Biochemist: The target is the 3'-5' exonuclease domain of Psychromonas ingrahamii ribonuclease D: EIITTTAQLHDFIATLDGSPISLDTEFVRTRTYAANLGLLQISQNTQITLIDPIAVGDLSSFWQAIDNKNIILHASSEDLEIIRDHKGDLNFTLFDTQIACSFLNMGASLGYAKMVETLEAVIVDKGESRTDWCARPLSEKQINYAGVDVLYLQPCLEKLQQQLE

The starting minibinder is: GRLKMPTPEQIEKLKKEGIHVYPDPEANIQIAFRKIGENRWHVYFLAGGNVEFLEEVDAPEEDLDELGKEAVERVREILARR

The predicted pose of the binder on its target:
């Protein structure tokens, strides 16, 4: 599902509960450093939702809805800067699967695809990571790629936490 | 349970990859500083199987052990309130 209206965003927010939320962003940086947010990907309770921030415009209700939630990201440094710029704060608990991998000596900069292959025995396609996420319409390949980027975060985190205990 | 603290070899390997680790075996906590720019770090902690983001700090690398010691104390307070 791709959310492109405020009404769709409101309906989606009503489905969120207190379970962990897997989150990823897609953006384009200009030569002047600014990150232009092109897509938000969310997974909770095995359901994947994409939010088109360009079409919706005002995401404040979504940012408020993730306050105090448990958020899972992979390699979160750039995502956190983007979230802070748009949300205004980081009022949630964040688990970063790449950092968890580093504590298990799996490499300090292990990519999402390699983490998923190692922990879930699934091969993930990397082909859309460098496309223009702010161009519209989004291609079918971009949509499929973006959904996969959040799908395995929670099961990977669960396995990582078990090994870190 | 007791966290397995990193060996000096593991610490050096992570440092070469841009991650400075401050282990505190008495507290059973580890602090990680991931470099995100010149004198800029994202700080994470490992405790009880959880790895969580704590904060962003601006500091030179030579200050990170002292900041790690301070972060352990803040993590103890966080965990005590859960």
């Amino acid at each position: 599902e791709i959310i492109t209206t405020t009404a769709q965003l409101h309906d989606f927010i009503a489905t969120l509960d207190g379970s962990p939320i897997s989150l990823d962003t897609e953006f384009v940086r200009t030569r002047t450093y600014a990150a232009n947010l092109g897509l938000l990907q969310i997974s909770q309770n095995t359901q994947i939702t994409l939010i088109d921030p360009i079409a919706v415009g005002d995401l404040s209700s979504f940012w408020q809805a993730i306050d105090n939630k448990n958020i899972i990201l992979h390699a979160s440094s750039e995502d956190l800067e983007i979230i802070r710029d748009h949300k205004g704060d980081l009022n949630f608990t964040l688990f970063d699967t790449q950092i968890a991998c580093s504590f298990l000596n799996m490499g300090a900069s292990l990519g999402y695809a390699k983490m998923v292959e190692t922990l879930e025995a699934v091969i993930v396609d990397k082909g859309e990571s460098r496309t223009d996420w702010c161009a519209r319409p989004l291609s079918e390949k971009q949509i499929n790629y973006a959904g996969v980027d959040v799908l395995y975060l929670q099961p990977c985190l669960e396995k990582l936490q078990q090994q870190l205990e | 349970g007791r966290l397995k603290m990193p060996t000096p070899e593991q610490i050096e390997k992570l440092k070469k990859e841009g991650i400075h680790v401050y282990p505190d075996p008495e507290a059973n906590i580890q602090i990680a500083f991931r470099k995100i720019g010149e004198n800029r770090w994202h700080v994470y902690f490992l405790a009880g199987g959880n790895v969580e983001f704590l904060e962003e700090v601006d500091a030179p690398e030579e200050d990170l052990d002292e900041l790690g010691k301070e972060a352990v104390e803040r993590v103890r307070e966080i965990l005590a309130r859960r």

Structural biologist: All structures and binding changes here are predicted, not measured.

Biochemist: Binder Q10, in helix 1, touches target N105. Would you keep Q10E or drop it?

Structural biologist: Either way; predicted binding hardly shifts, so the start remains the current lead. Glutamate adds a hydrogen bond to N105, with no evident benefit.

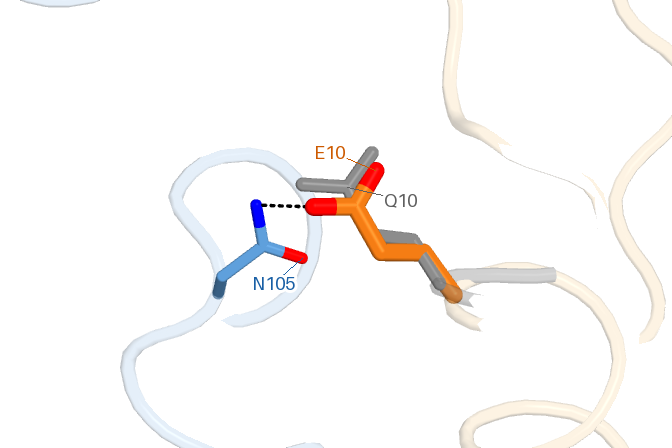
Q10E beside target N105, with the old side chain gray, the new one orange and target residues blue. In every panel, a dashed line is a polar contact in that particular model; some don't hold up in repeat predictions, and the text doesn't count them.

Biochemist: Binder R34, on strand 2, hydrogen-bonds to target Q98 and touches I99. Is R34F worth it?

Structural biologist: Probably not; binding is predicted to fall sharply. Phenylalanine meets target I99 and S102 but loses the hydrogen bond, and helix 1 loses contacts too. This spot seems to need a polar side chain.

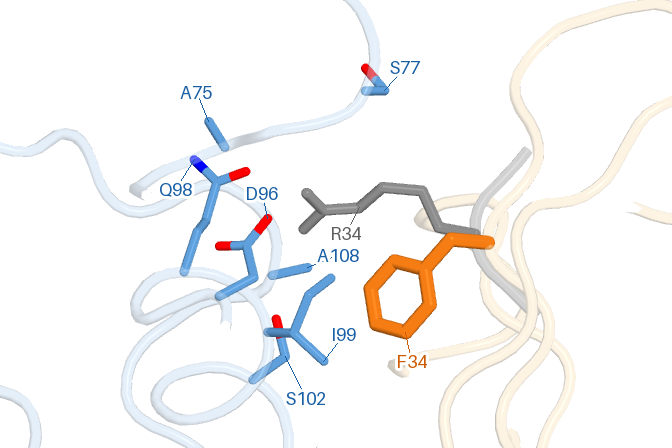
R34F with target Q98, I99 and S102.

Biochemist: Binder Y44, on strand 3, hydrogen-bonds to target S76 and D96 and rests against D96 and I99. How does Y44I affect affinity?

Structural biologist: Predicted affinity decreases greatly, so it's dropped. The design can't be placed reliably, leaving its contacts unknown. Perhaps isoleucine can't fill the ring's space.

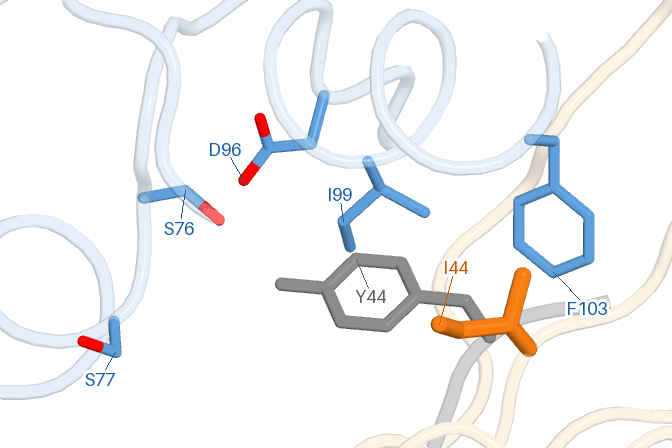
Y44I with target S76, D96 and I99.

Biochemist: Binder E17, in helix 1, touches target A108; binder E52, on strand 4, touches T93 and F95. Does E17F+E52Y gain or lose affinity?

Structural biologist: It loses predicted affinity and is dropped. F17 meets target A108 and S109, while Y52 keeps T93 but loses F95. Neither mutation can be blamed individually.

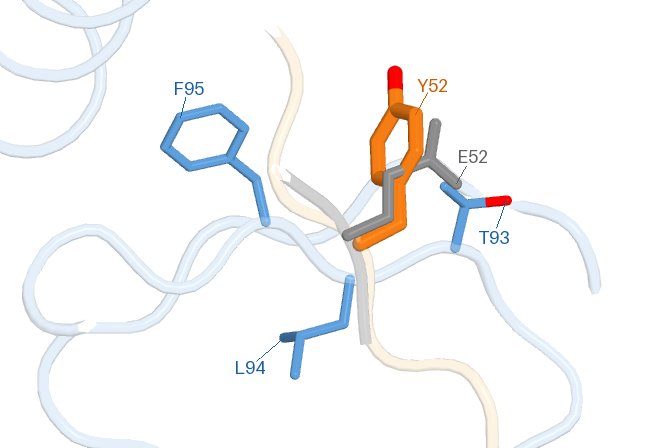
E52Y with target T93, L94 and F95.

Biochemist: Back to binder Y44, against target S76, D96 and I99. Keep Y44F or drop it?

Structural biologist: Keep it as the current lead; predicted binding improves slightly. Phenylalanine still lies against D96 and I99, without the hydrogen bonds. Alongside Y44I, that suggests the ring matters and the hydroxyl is dispensable.

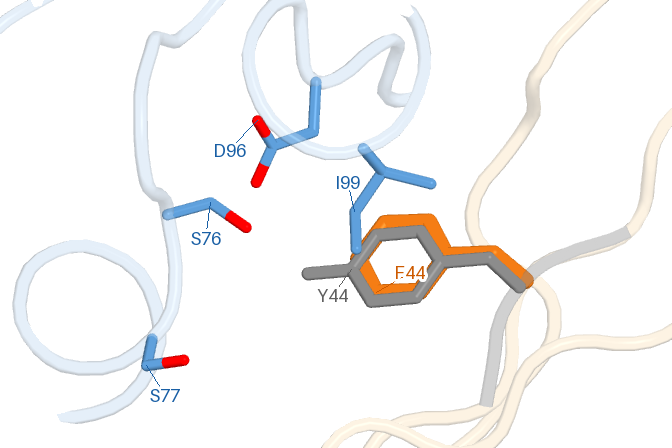
Y44F with target S76, D96 and I99.

Biochemist: Binder N50, on strand 4, touches target F95 and hydrogen-bonds to Q161. Is N50K worthwhile?

Structural biologist: Probably, yes. A slight gain is predicted, making this the current lead. Lysine leans on both residues without the hydrogen bond; its longer hydrocarbon stem may compensate.

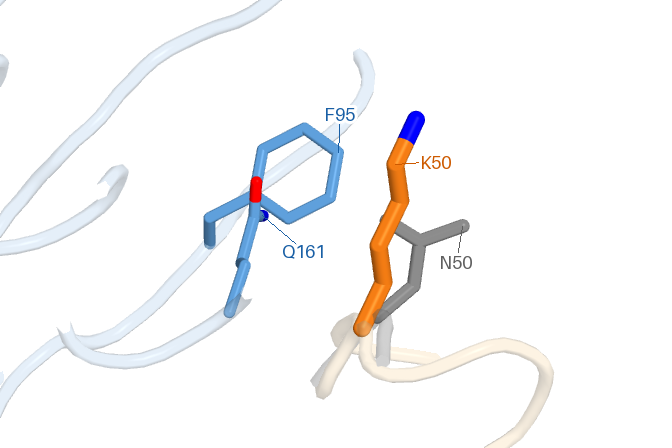
N50K with target F95 and Q161.

Biochemist: Binder I19, on strand 1, contacts target A108. Evaluate I19L.

Structural biologist: Predicted affinity increases, and this becomes the current lead. Leucine only grazes target I99, S102 and A108. Meanwhile, binder R34 trades target S76, S77 and D96 for hydrogen bonds to Q98 and the A108 backbone, so the benefit may be indirect.

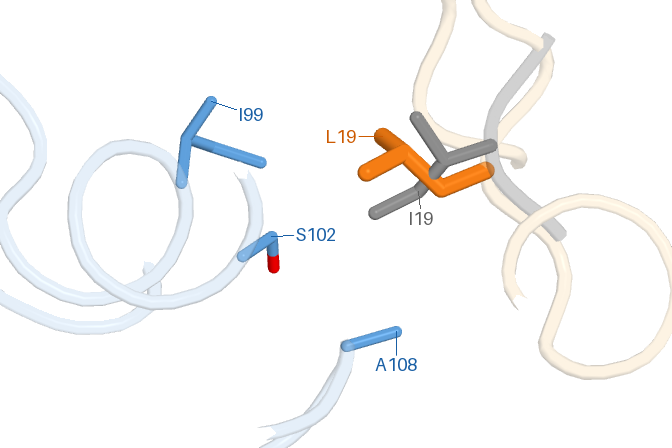
I19L with target I99, S102 and A108.

Biochemist: Binder K50 lies against target F95 and Q161. Does reverting it, K50N, gain or lose affinity?

Structural biologist: Neither; predicted affinity is about unchanged, so lysine stays. Asparagine just brushes both residues. Lysine's small advantage apparently doesn't hold in this background.

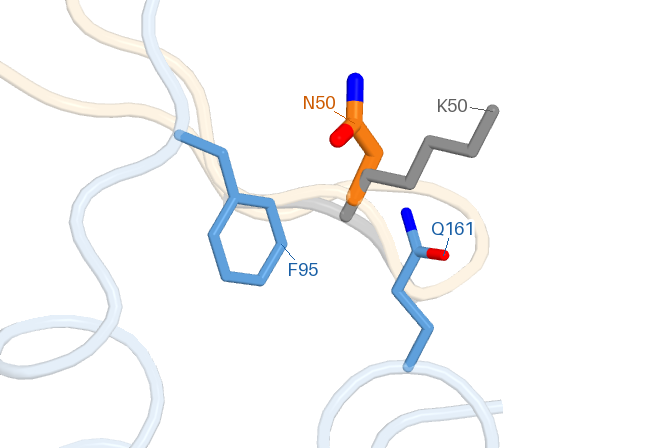
K50N with target F95 and Q161.

Biochemist: Binder A32, on strand 2, touches target F103; binder V51, on strand 4, touches I99, A100 and F103. Would you keep A32W+V51E?

Structural biologist: Drop it; predicted binding suffers badly. W32 meets target S102 and F103, while E51 loses F103 and hydrogen-bonds to the D96 backbone. Burying a charge beside I99 and A100 could be costly, but so could tryptophan's bulk.

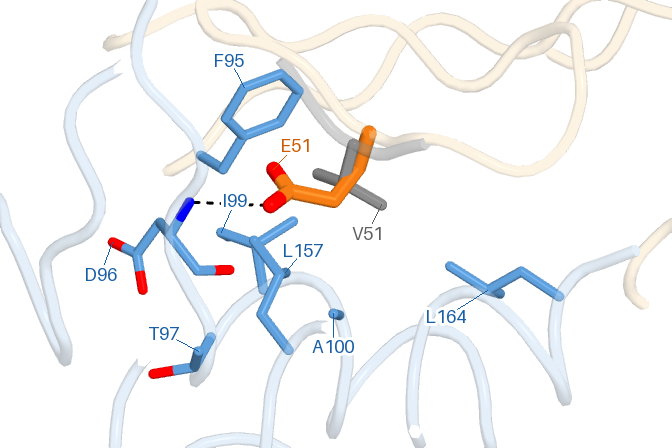
V51E with target F95, D96, I99 and A100.

Biochemist: Binder L19 grazes target I99, S102 and A108; G49, in a binder loop, skims Q161, L164 and E165. Is L19Y+G49Y worth it?

Structural biologist: Probably not; binding is predicted to fall steeply. No dependable arrangement of the complex emerges. Either ring might crowd the interface, but that is conjecture.

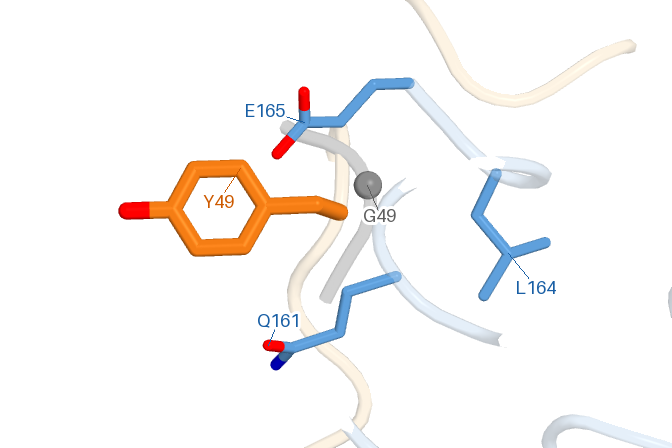
G49Y with target Q161, L164 and E165.

Biochemist: Binder P6, in a loop, has no consistent target contact, while K50 touches target F95 and Q161. What does P6L+K50N do to affinity?

Structural biologist: Predicted affinity increases slightly, making this design the current lead. L6 reaches target F103, and N50 makes only glancing contact. Since K50N alone is neutral on the same background, leucine's new hydrophobic contact probably supplies the gain.

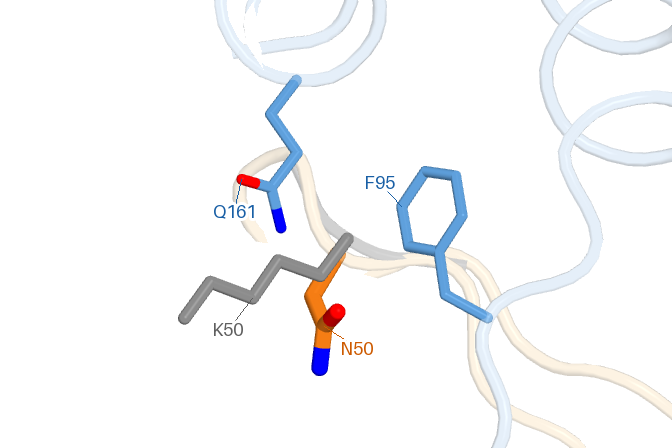
K50N with target F95 and Q161.

Biochemist: Binder Q10 touches target N105; binder L46, on strand 3, touches F103 and L164. Does Q10E+L46S gain or lose?

Structural biologist: Neither, by prediction, so the current lead stands. E10 again hydrogen-bonds to N105, and S46 keeps F103 but loses L164. Binder K4 gains a backbone hydrogen bond with L164, possibly offsetting that loss.

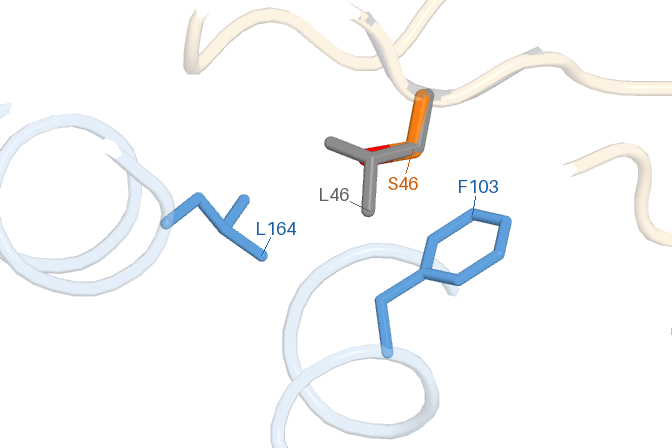
L46S with target F103 and L164.

Biochemist: Binder Q30, on strand 2, touches target F103; binder V51 nestles among F95, I99, A100 and F103. Keep or drop Q30I+V51Y?

Structural biologist: Drop it; predicted binding suffers greatly. I30 retains F103, but Y51 leaves I99 and F103 and reaches target L157, Q161 and L164. Tyrosine may be too large for valine's niche, though Q30I could contribute.

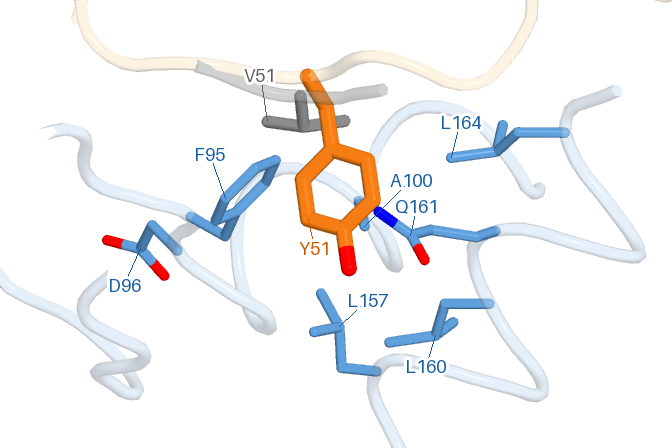
V51Y with target F95, A100, L157, Q161 and L164.

Biochemist: G48, in a binder loop, scarcely reaches target E165. Is G48K worth making?

Structural biologist: Not for binding; no real change is expected, so glycine stays. Lysine also only skims E165, forming no salt bridge.

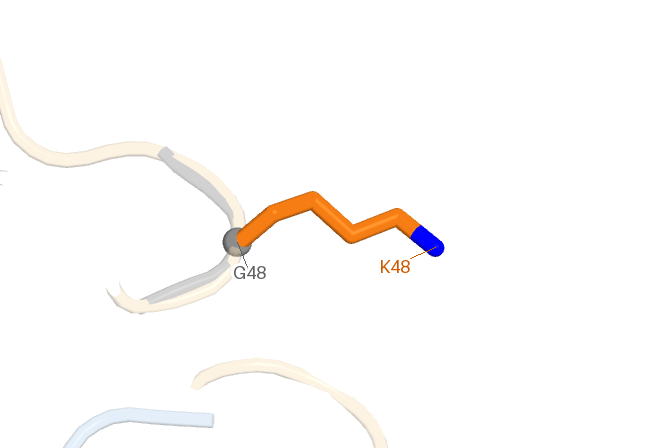
G48K, with no target residue near enough to draw.

Biochemist: With binder G48 still at the fringe of target E165, evaluate G48R.

Structural biologist: Predicted affinity decreases, so it's dropped. Arginine hardly engages E165. Binder V51 loses target F95 while binder L3 gains E165, but the contacts don't clearly explain why arginine fares worse than lysine.

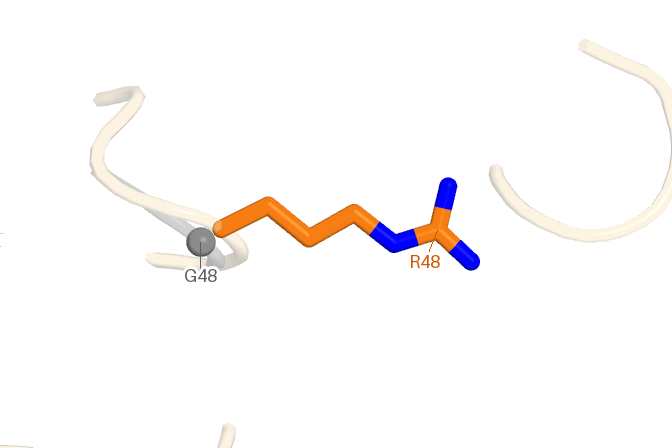
G48R, with no target residue near enough to draw.

Biochemist: Which design ranks best overall?

Structural biologist: The one carrying P6L+I19L+Y44F, with position 50 back to asparagine. It is predicted to bind far better than the start, and its interface is modelled with confidence: GRLKMLTPEQIEKLKKEGLHVYPDPEANIQIAFRKIGENRWHVFFLAGGNVEFLEEVDAPEEDLDELGKEAVERVREILARR

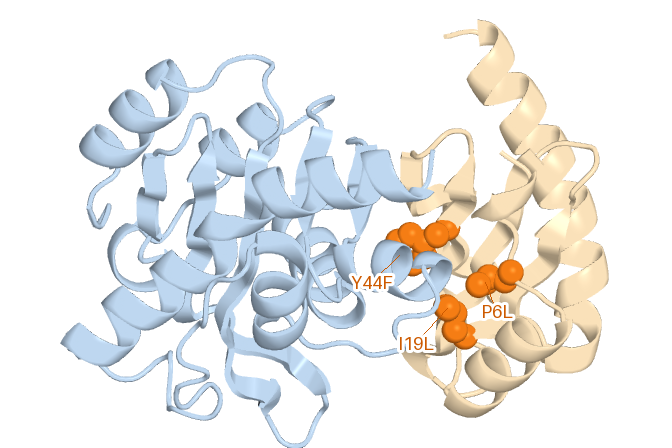
The final complex, with the target pale blue, the binder pale orange and side chains differing from the start as orange spheres.

Biochemist: So what does this target want from a binder?

Structural biologist: The predictions favor well-fitted hydrophobic side chains over target F95, I99 and F103. On the binder, that means an aromatic ring at 44, preferably phenylalanine, leucine at 6, and probably a compact valine at 51. Nearby, they favor leucine at 19 and arginine at 34.

In the model, binder F53 also lies against target L80, L90 and L94 and pairs with the L94 backbone, while binder R40 and E56 form salt bridges with target E81 and R84, respectively. These positions aren't varied, so their importance is inferred.

Binder positions 10 and 50 look tolerant of the polar swaps tried. The predictions disfavor isoleucine at 44, phenylalanine at 34 and arginine at 48. They also disfavor every paired mutation here that introduces an aromatic ring, including both that replace V51, although the individual culprits remain unresolved.